Redesigning a minibinder for the ubiquitin ligase SINAT5

SINAT5 target sequence: MSHLHCPACQGELDSRSRETTCSQCQARFQIRALCPTCRQELERLKACGAVDYFCNHCNSLVSKRAVVFEVSPLAGN

Starting binder sequence: SMREKIVNLLPSKRVRRKMRRFLREVEKEERYDEKIFEKLKRFLKDNPEITSEKNAFSLLIKFFYEKDSSAKYIELYHELQQ

Folding the sequences together gives this model.
Amino acid sequence: MSHLHCPACQGELDSRSRETTCSQCQARFQIRALCPTCRQELERLKACGAVDYFCNHCNSLVSKRAVVFEVSPLAGN
Amino acid sequence: SMREKIVNLLPSKRVRRKMRRFLREVEKEERYDEKIFEKLKRFLKDNPEITSEKNAFSLLIKFFYEKDSSAKYIELYHELQQ
């Protein structure tokens, strides 16, 4: 699902960017978008505020709903 | 080349030849504008089996997106997806 939660405070995170700041606790995170089929990192295709996902291994567009998101703390928090 | 990757994902010699010709013509353009987008739409209308080959169609959309980075190509993909 496109709803990600901050592991520290359970605030909602914005999955559109590879790096984000939780609006509730101000902790910073990396958000990796992974292909559900091959688990390789997807390329984010950004246009006019919209984000779609492309797997360069599978040569396919991947629905945001199907993306596997991994959240990890950024260094220097 | 990305052209040949797209072509090789298509099952028919006839469609592969049409795609190769189309992409070679489009590659000559320095600017990808509304005229190029309309050419893509017409090509897909004339060759509807391409949208059924999802890997080829996805990579074709990526080809144009890399040249123009416009949401219209992604929107077209979603409009024509079965």
């Amino acid at each position: 699902m496109s709803h990600l939660h901050c592991p520290a405070c359970q605030g909602e995170l914005d999955s559109r960017s590879r790096e984000t700041t939780c609006s509730q606790c101000q902790a910073r995170f990396q958000i990796r978008a992974l292909c559900p089929t091959c688990r390789q990192e997807l390329e984010r295709l950004k246009a006019c505020g919209a984000v779609d996902y492309f797997c360069n291994h599978c040569n396919s567009l991947v629905s945001k709903r199907a993306v596997v998101f991994e959240v990890s703390p950024l260094a220097g928090n | 080349s990305m052209r040949e990757k797209i072509v090789n994902l298509l099952p028919s010699k006839r469609v592969r030849r049409k795609m190769r010709r189309f992409l070679r013509e489009v590659e000559k353009e320095e600017r990808y504008d509304e005229k190029i987008f309309e050419k893509l739409k017409r090509f897909l209308k004339d060759n509807p089996e391409i949208t059924s080959e999802k890997n080829a169609f996805s990579l074709l959309i990526k080809f144009f997106y890399e040249k123009d980075s416009s949401a219209k190509y992604i929107e077209l993909y979603h409009e024509l997806q079965q």

The structures and binding effects described here may be plausible, but all are computed and none measured.

Problem: The binder's Arg42, in helix 3, has no lasting contact with the target. What does Arg42→Lys do?

Solution: Predicted binding is essentially unchanged, so the starting design stays. Lysine keeps the positive charge and likewise makes no stable contact.

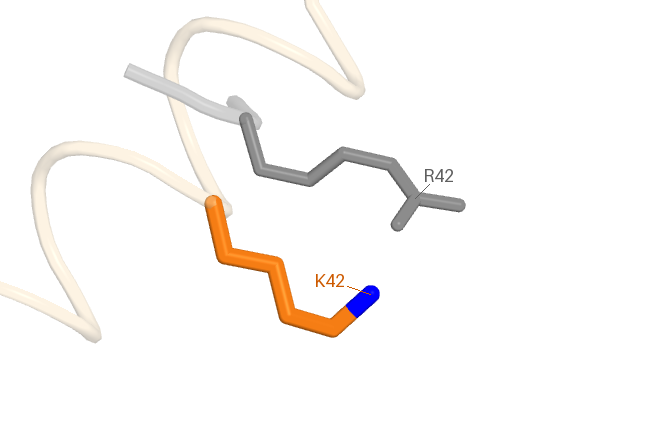
Arg42→Lys, with no target residue near enough to draw; close-ups show old side chains in gray, new ones in orange and target residues in blue. Dashes in these pictures mark polar contacts in a single prediction; the text goes by what most predictions agree on, which may be fewer bonds.

Problem: Tyr65, in binder helix 5, rests against the target's Leu45 and hydrogen-bonds to the backbone of its Lys46. How does Tyr65→Pro fare?

Solution: It is a poorer predicted binder, with no reliable placement on the target. Proline gives up the aromatic ring and lacks a backbone NH, so it probably both removes packing and strains the helix.

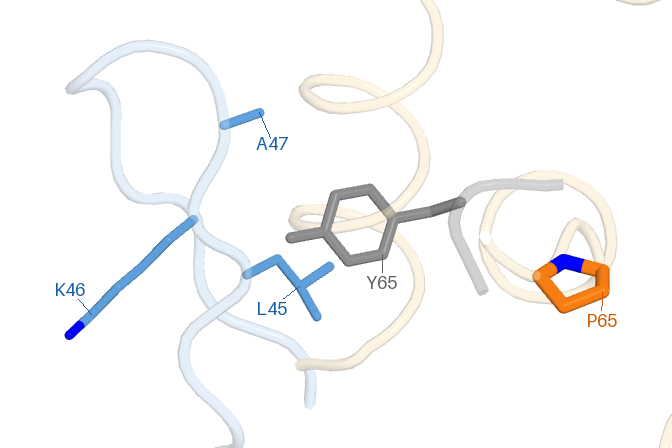
Tyr65→Pro beside target Leu45, Lys46 and Ala47.

Problem: What about Tyr65→Arg, at the same spot against target Leu45 and Lys46?

Solution: The replacement is predicted to impair binding, and the docking becomes uncertain. Arginine suits helices, but a flexible, charged chain is probably a poor substitute for a ring on this largely nonpolar patch.

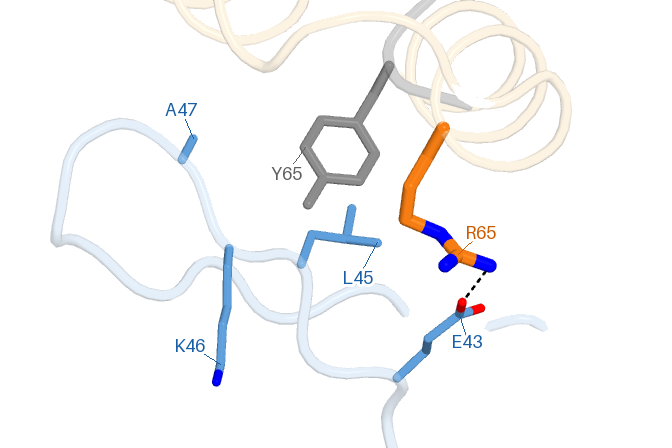
Tyr65→Arg with target Glu43, Leu45, Lys46 and Ala47.

Problem: Tyr65→Phe keeps the ring that meets target Leu45 and removes the hydroxyl. What happens?

Solution: The modelled interaction gets much stronger, making this the best design so far. The hydrogen bond is gone, but Phe65 lies against Leu45, Lys46 and Ala47, and the binder's Ile74 now reaches target Leu61. Without a hydroxyl to accommodate, the ring can apparently settle more fully onto this strand.

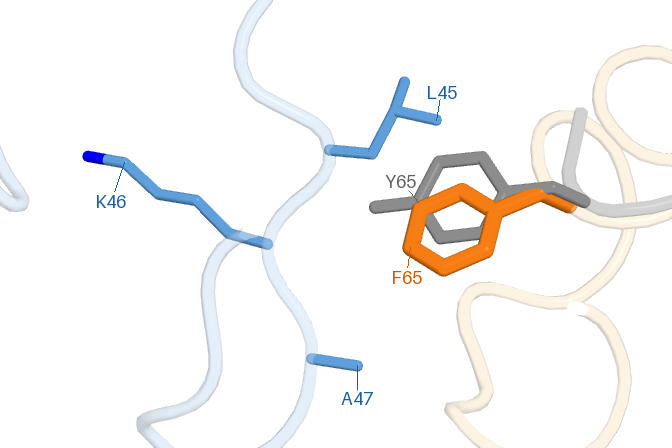
Tyr65→Phe beside target Leu45, Lys46 and Ala47.

Problem: With Phe65 in place, the binder's Ser58, also in helix 5, sits against target Ser60. What follows from Ser58→Tyr?

Solution: This is a far poorer predicted binder, lacking a well-defined bound position. The helix likely passes too close to the target here to admit a large ring.

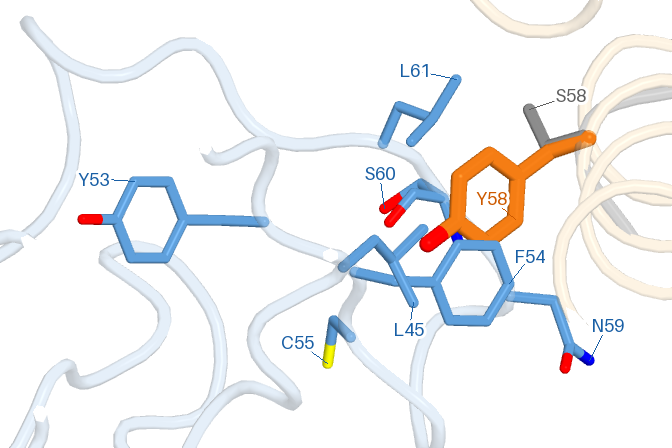
Ser58→Tyr among target residues including Phe54, Asn59, Ser60 and Leu61.

Problem: Binder Ser58 touches target Ser60, while binder Lys62 forms a salt bridge with Glu43, leans on Phe54 and hydrogen-bonds to Asn56. How does Ser58→Ala/Lys62→His do?

Solution: The pair is predicted to impair binding severely, and no dependable complex emerges. Losing the lysine's salt bridge could matter, but this step cannot separate the two replacements.

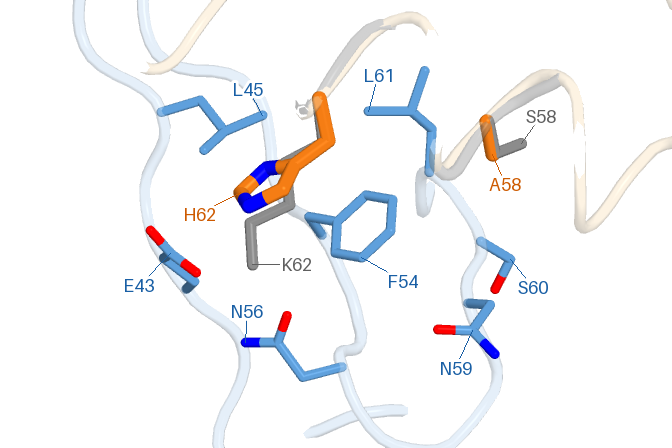
Ser58→Ala/Lys62→His with target Glu43, Phe54, Asn56 and Ser60.

Problem: The binder's Leu59 lies on target Phe54, and its Lys62 still engages Glu43, Phe54 and Asn56. What is the effect of Leu59→Ala/Lys62→His?

Solution: The result is a better predicted binder, and both replacements carry forward. Ala59 only grazes Phe54 and Asn59, while His62 hydrogen-bonds to Glu43 and nestles against it, Leu45 and Phe54. Binder helix 1 joins in too: Lys5 hydrogen-bonds to the target's Asn56 backbone, and Leu9 meets its Asn59. Trimming the leucine may let the histidine ring and the nearby helix seat closer, though neither replacement is tested alone.

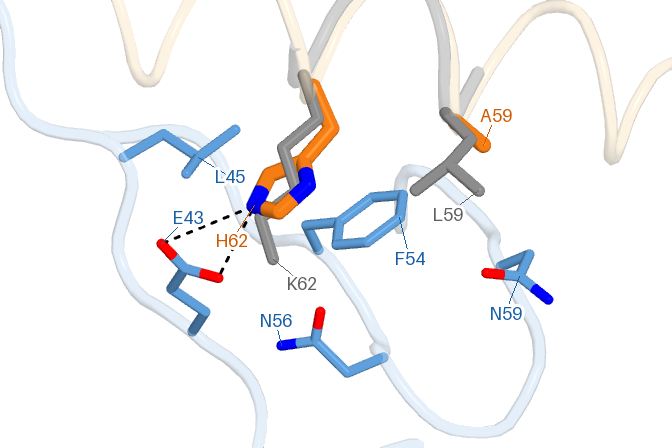
Leu59→Ala/Lys62→His with target Glu43, Leu45, Phe54, Asn56 and Asn59.

Problem: In this new background, binder Ser58 contacts target Ser60 and Leu61. What does Ser58→Ala do by itself?

Solution: It is predicted to improve binding and becomes the best design so far. Ala58 stays against Ser60, and the binder's Asn55 gains hydrogen bonds to the backbone of target Cys58 and Asn59. A small, helix-favoring side chain plausibly allows a snug fit. This design differs from the earlier Ser58→Ala/Lys62→His variant only in having alanine at 59, which suggests that Ala58 and His62 together need the room that Leu59 took up.

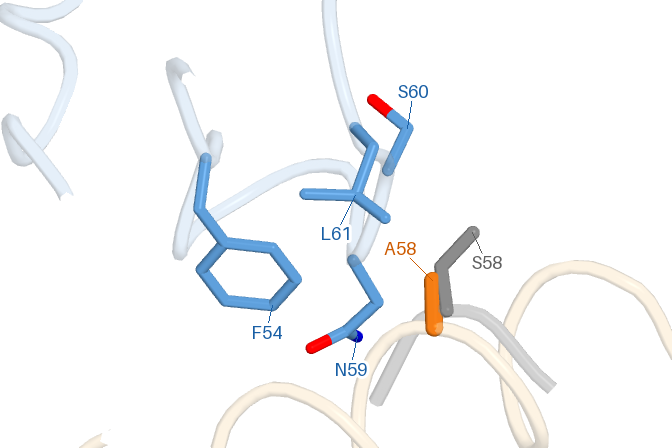
Ser58→Ala near target Phe54, Asn59, Ser60 and Leu61.

Problem: Glu66, in binder helix 5, sits near the target's Glu43, another negative charge. How does the charge reversal Glu66→Lys turn out?

Solution: The modelled interaction gets much weaker, and the binder has no convincing position on the target. Simple charge pairing would suggest the opposite, and the contacts do not explain the result.

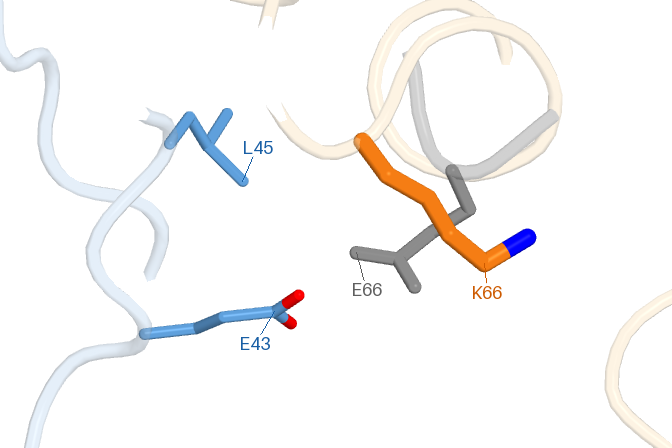
Glu66→Lys beside target Glu43 and Leu45.

Problem: Ala71, in binder helix 6, just brushes target Ala47. What comes of Ala71→Val?

Solution: Valine gives a much poorer predicted binder. The binder shifts on the target, Val71 finds no lasting contact, and binder Asn55 loses its hydrogen bond to the target's Cys58 backbone. The branched side chain, less comfortable in a helix, may disturb the fit of the whole binding face.

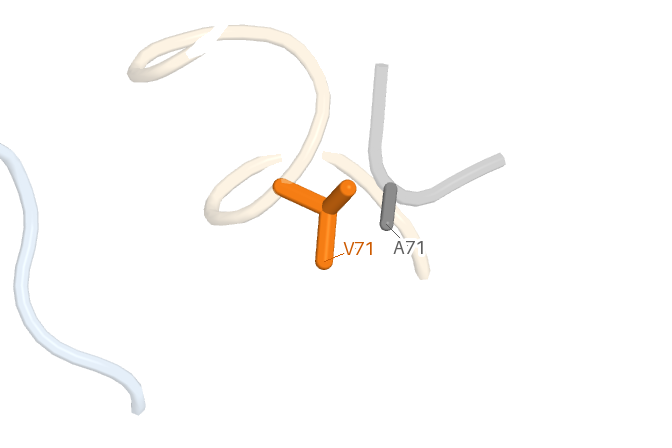
Ala71→Val, with no target residue within drawing range.

Problem: What if Glu66→Lys/Ala71→Val are made together, changing the binder's residues next to target Glu43 and Ala47?

Solution: Again the modelled interaction is far weaker, with no trustworthy docking. Each replacement is strongly unfavorable alone, and neither compensates for the other.

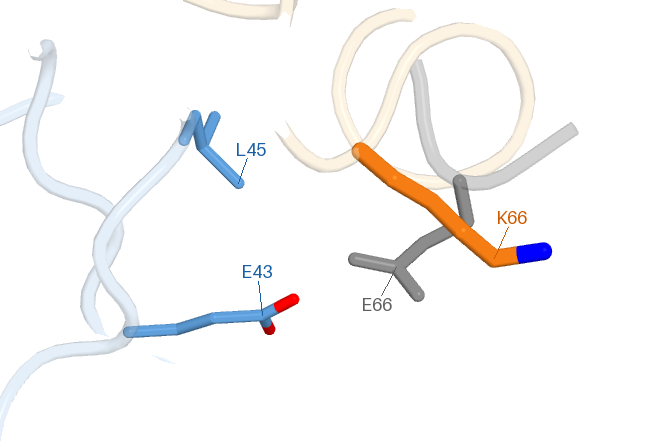
Glu66→Lys, from the paired replacement, with target Glu43 and Leu45.

Problem: Leu9, in binder helix 1, rests on target Asn59. Does Leu9→Ile make a difference?

Solution: It is predicted to impair binding, so leucine stays. Ile9 still touches Asn59, leaving no obvious cause among the contacts. Isoleucine branches nearer the backbone, which may suit this helical position less well.

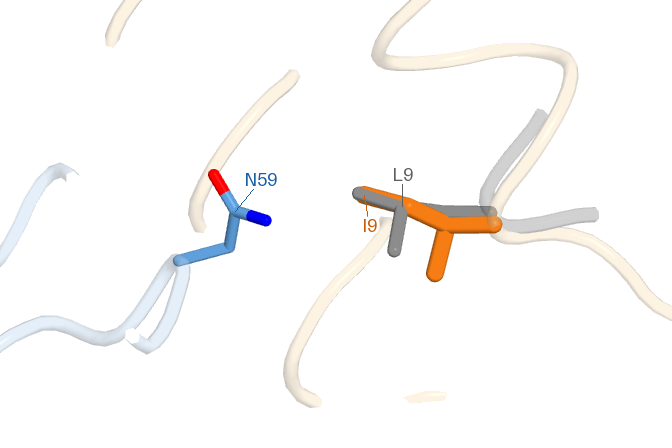
Leu9→Ile beside target Asn59.

Problem: Ser69, in the binder loop between helices 5 and 6, lightly touches target Lys46 and Ala47. What does Ser69→Ala bring?

Solution: The modelled interaction weakens sharply, and the bound arrangement becomes uncertain. Such faint contacts hardly account for this. Serine often stabilizes turns and helix starts through its hydroxyl, so its role may be to shape the binder.

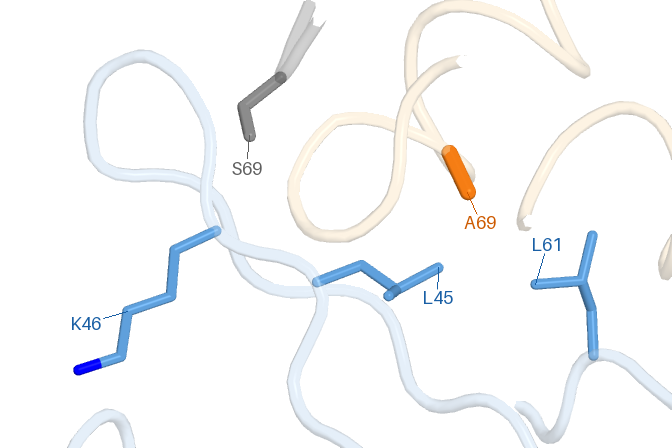
Ser69→Ala with target Leu45, Lys46 and Leu61.

Problem: The binder's Ala58 lies against target Ser60. How does Ala58→Val compare?

Solution: It is a far poorer predicted binder, with no reliable fit to the target. Taken with the tyrosine result, this suggests that position 58 has little room beyond alanine or serine.

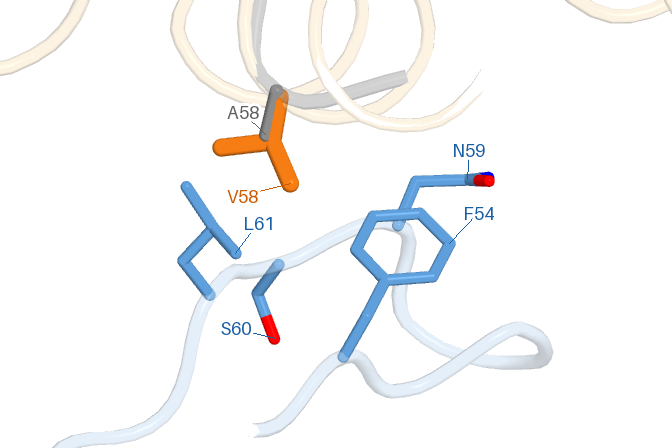
Ala58→Val near target Phe54, Asn59, Ser60 and Leu61.

Problem: In the binder's loop, Ser69 skims target Lys46 and Ala47, and Ser70 skims Ala47. What happens with Ser69→Ala/Ser70→Asn?

Solution: The pair is predicted to impair binding greatly, leaving the docking unresolved. Ser69→Ala alone already has a large effect, so we learn only that Asn70 does not rescue it.

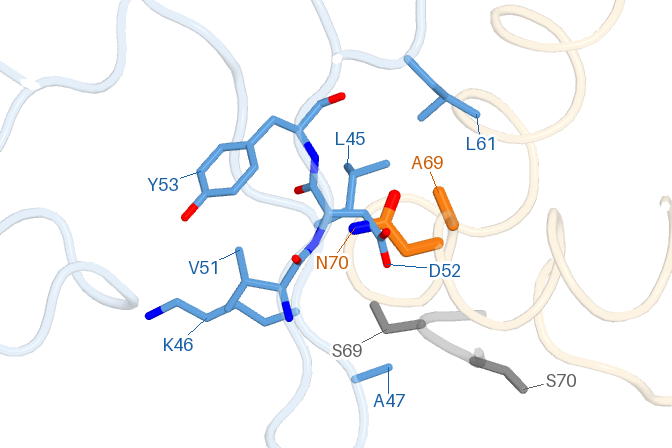
Ser69→Ala/Ser70→Asn with target residues including Lys46, Ala47, Asp52 and Leu61.

Problem: Glu25, in binder helix 2, has no persistent contact with the target. What does Glu25→Lys change?

Solution: The modelled interaction stays about the same, and the replacement is not kept. Lys25 also makes no stable contact, which probably explains why its charge matters so little.

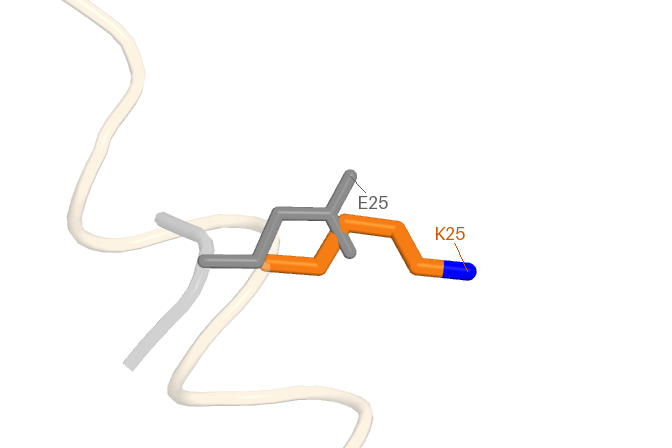
Glu25→Lys, with no target residue close enough to show.

The best design overall carries Ser58→Ala/Leu59→Ala/Lys62→His/Tyr65→Phe. It is a much better predicted binder than the starting design, with a confidently modelled interface.

Final binder sequence: SMREKIVNLLPSKRVRRKMRRFLREVEKEERYDEKIFEKLKRFLKDNPEITSEKNAFAALIHFFFEKDSSAKYIELYHELQQ

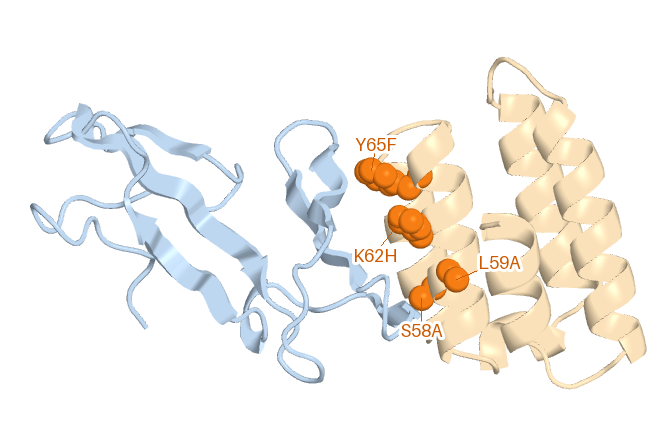
The final complex, with the target in pale blue, the binder in pale orange and side chains that differ from the start as orange spheres.

For this target, the predictions favor a helix lying close against its strands, with rings and small residues in particular places. Binder position 65 does best with phenylalanine on target Leu45, Lys46 and Ala47, ahead of tyrosine, proline or arginine. Position 58, facing target Ser60, favors alanine and rejects valine and tyrosine. Histidine at 62, meeting target Glu43, Leu45 and Phe54, is favored in partnership with alanine at 59.

Around this core, the binder's Lys5 and Asn55 supply hydrogen bonds to the target's stretch from Asn56 to Asn59, and Leu9 is preferred over isoleucine against Asn59. The binder's Ile74 covers target Asp52 and Leu61, and its Tyr77 also rests on Leu61. The predictions also favor keeping binder Glu66, Ser69 and Ala71, although their contacts look slight or even unfavorable. They argue against extra bulk where the binder approaches closely, and against reversing the charge at 66 just because the target's Glu43 is nearby.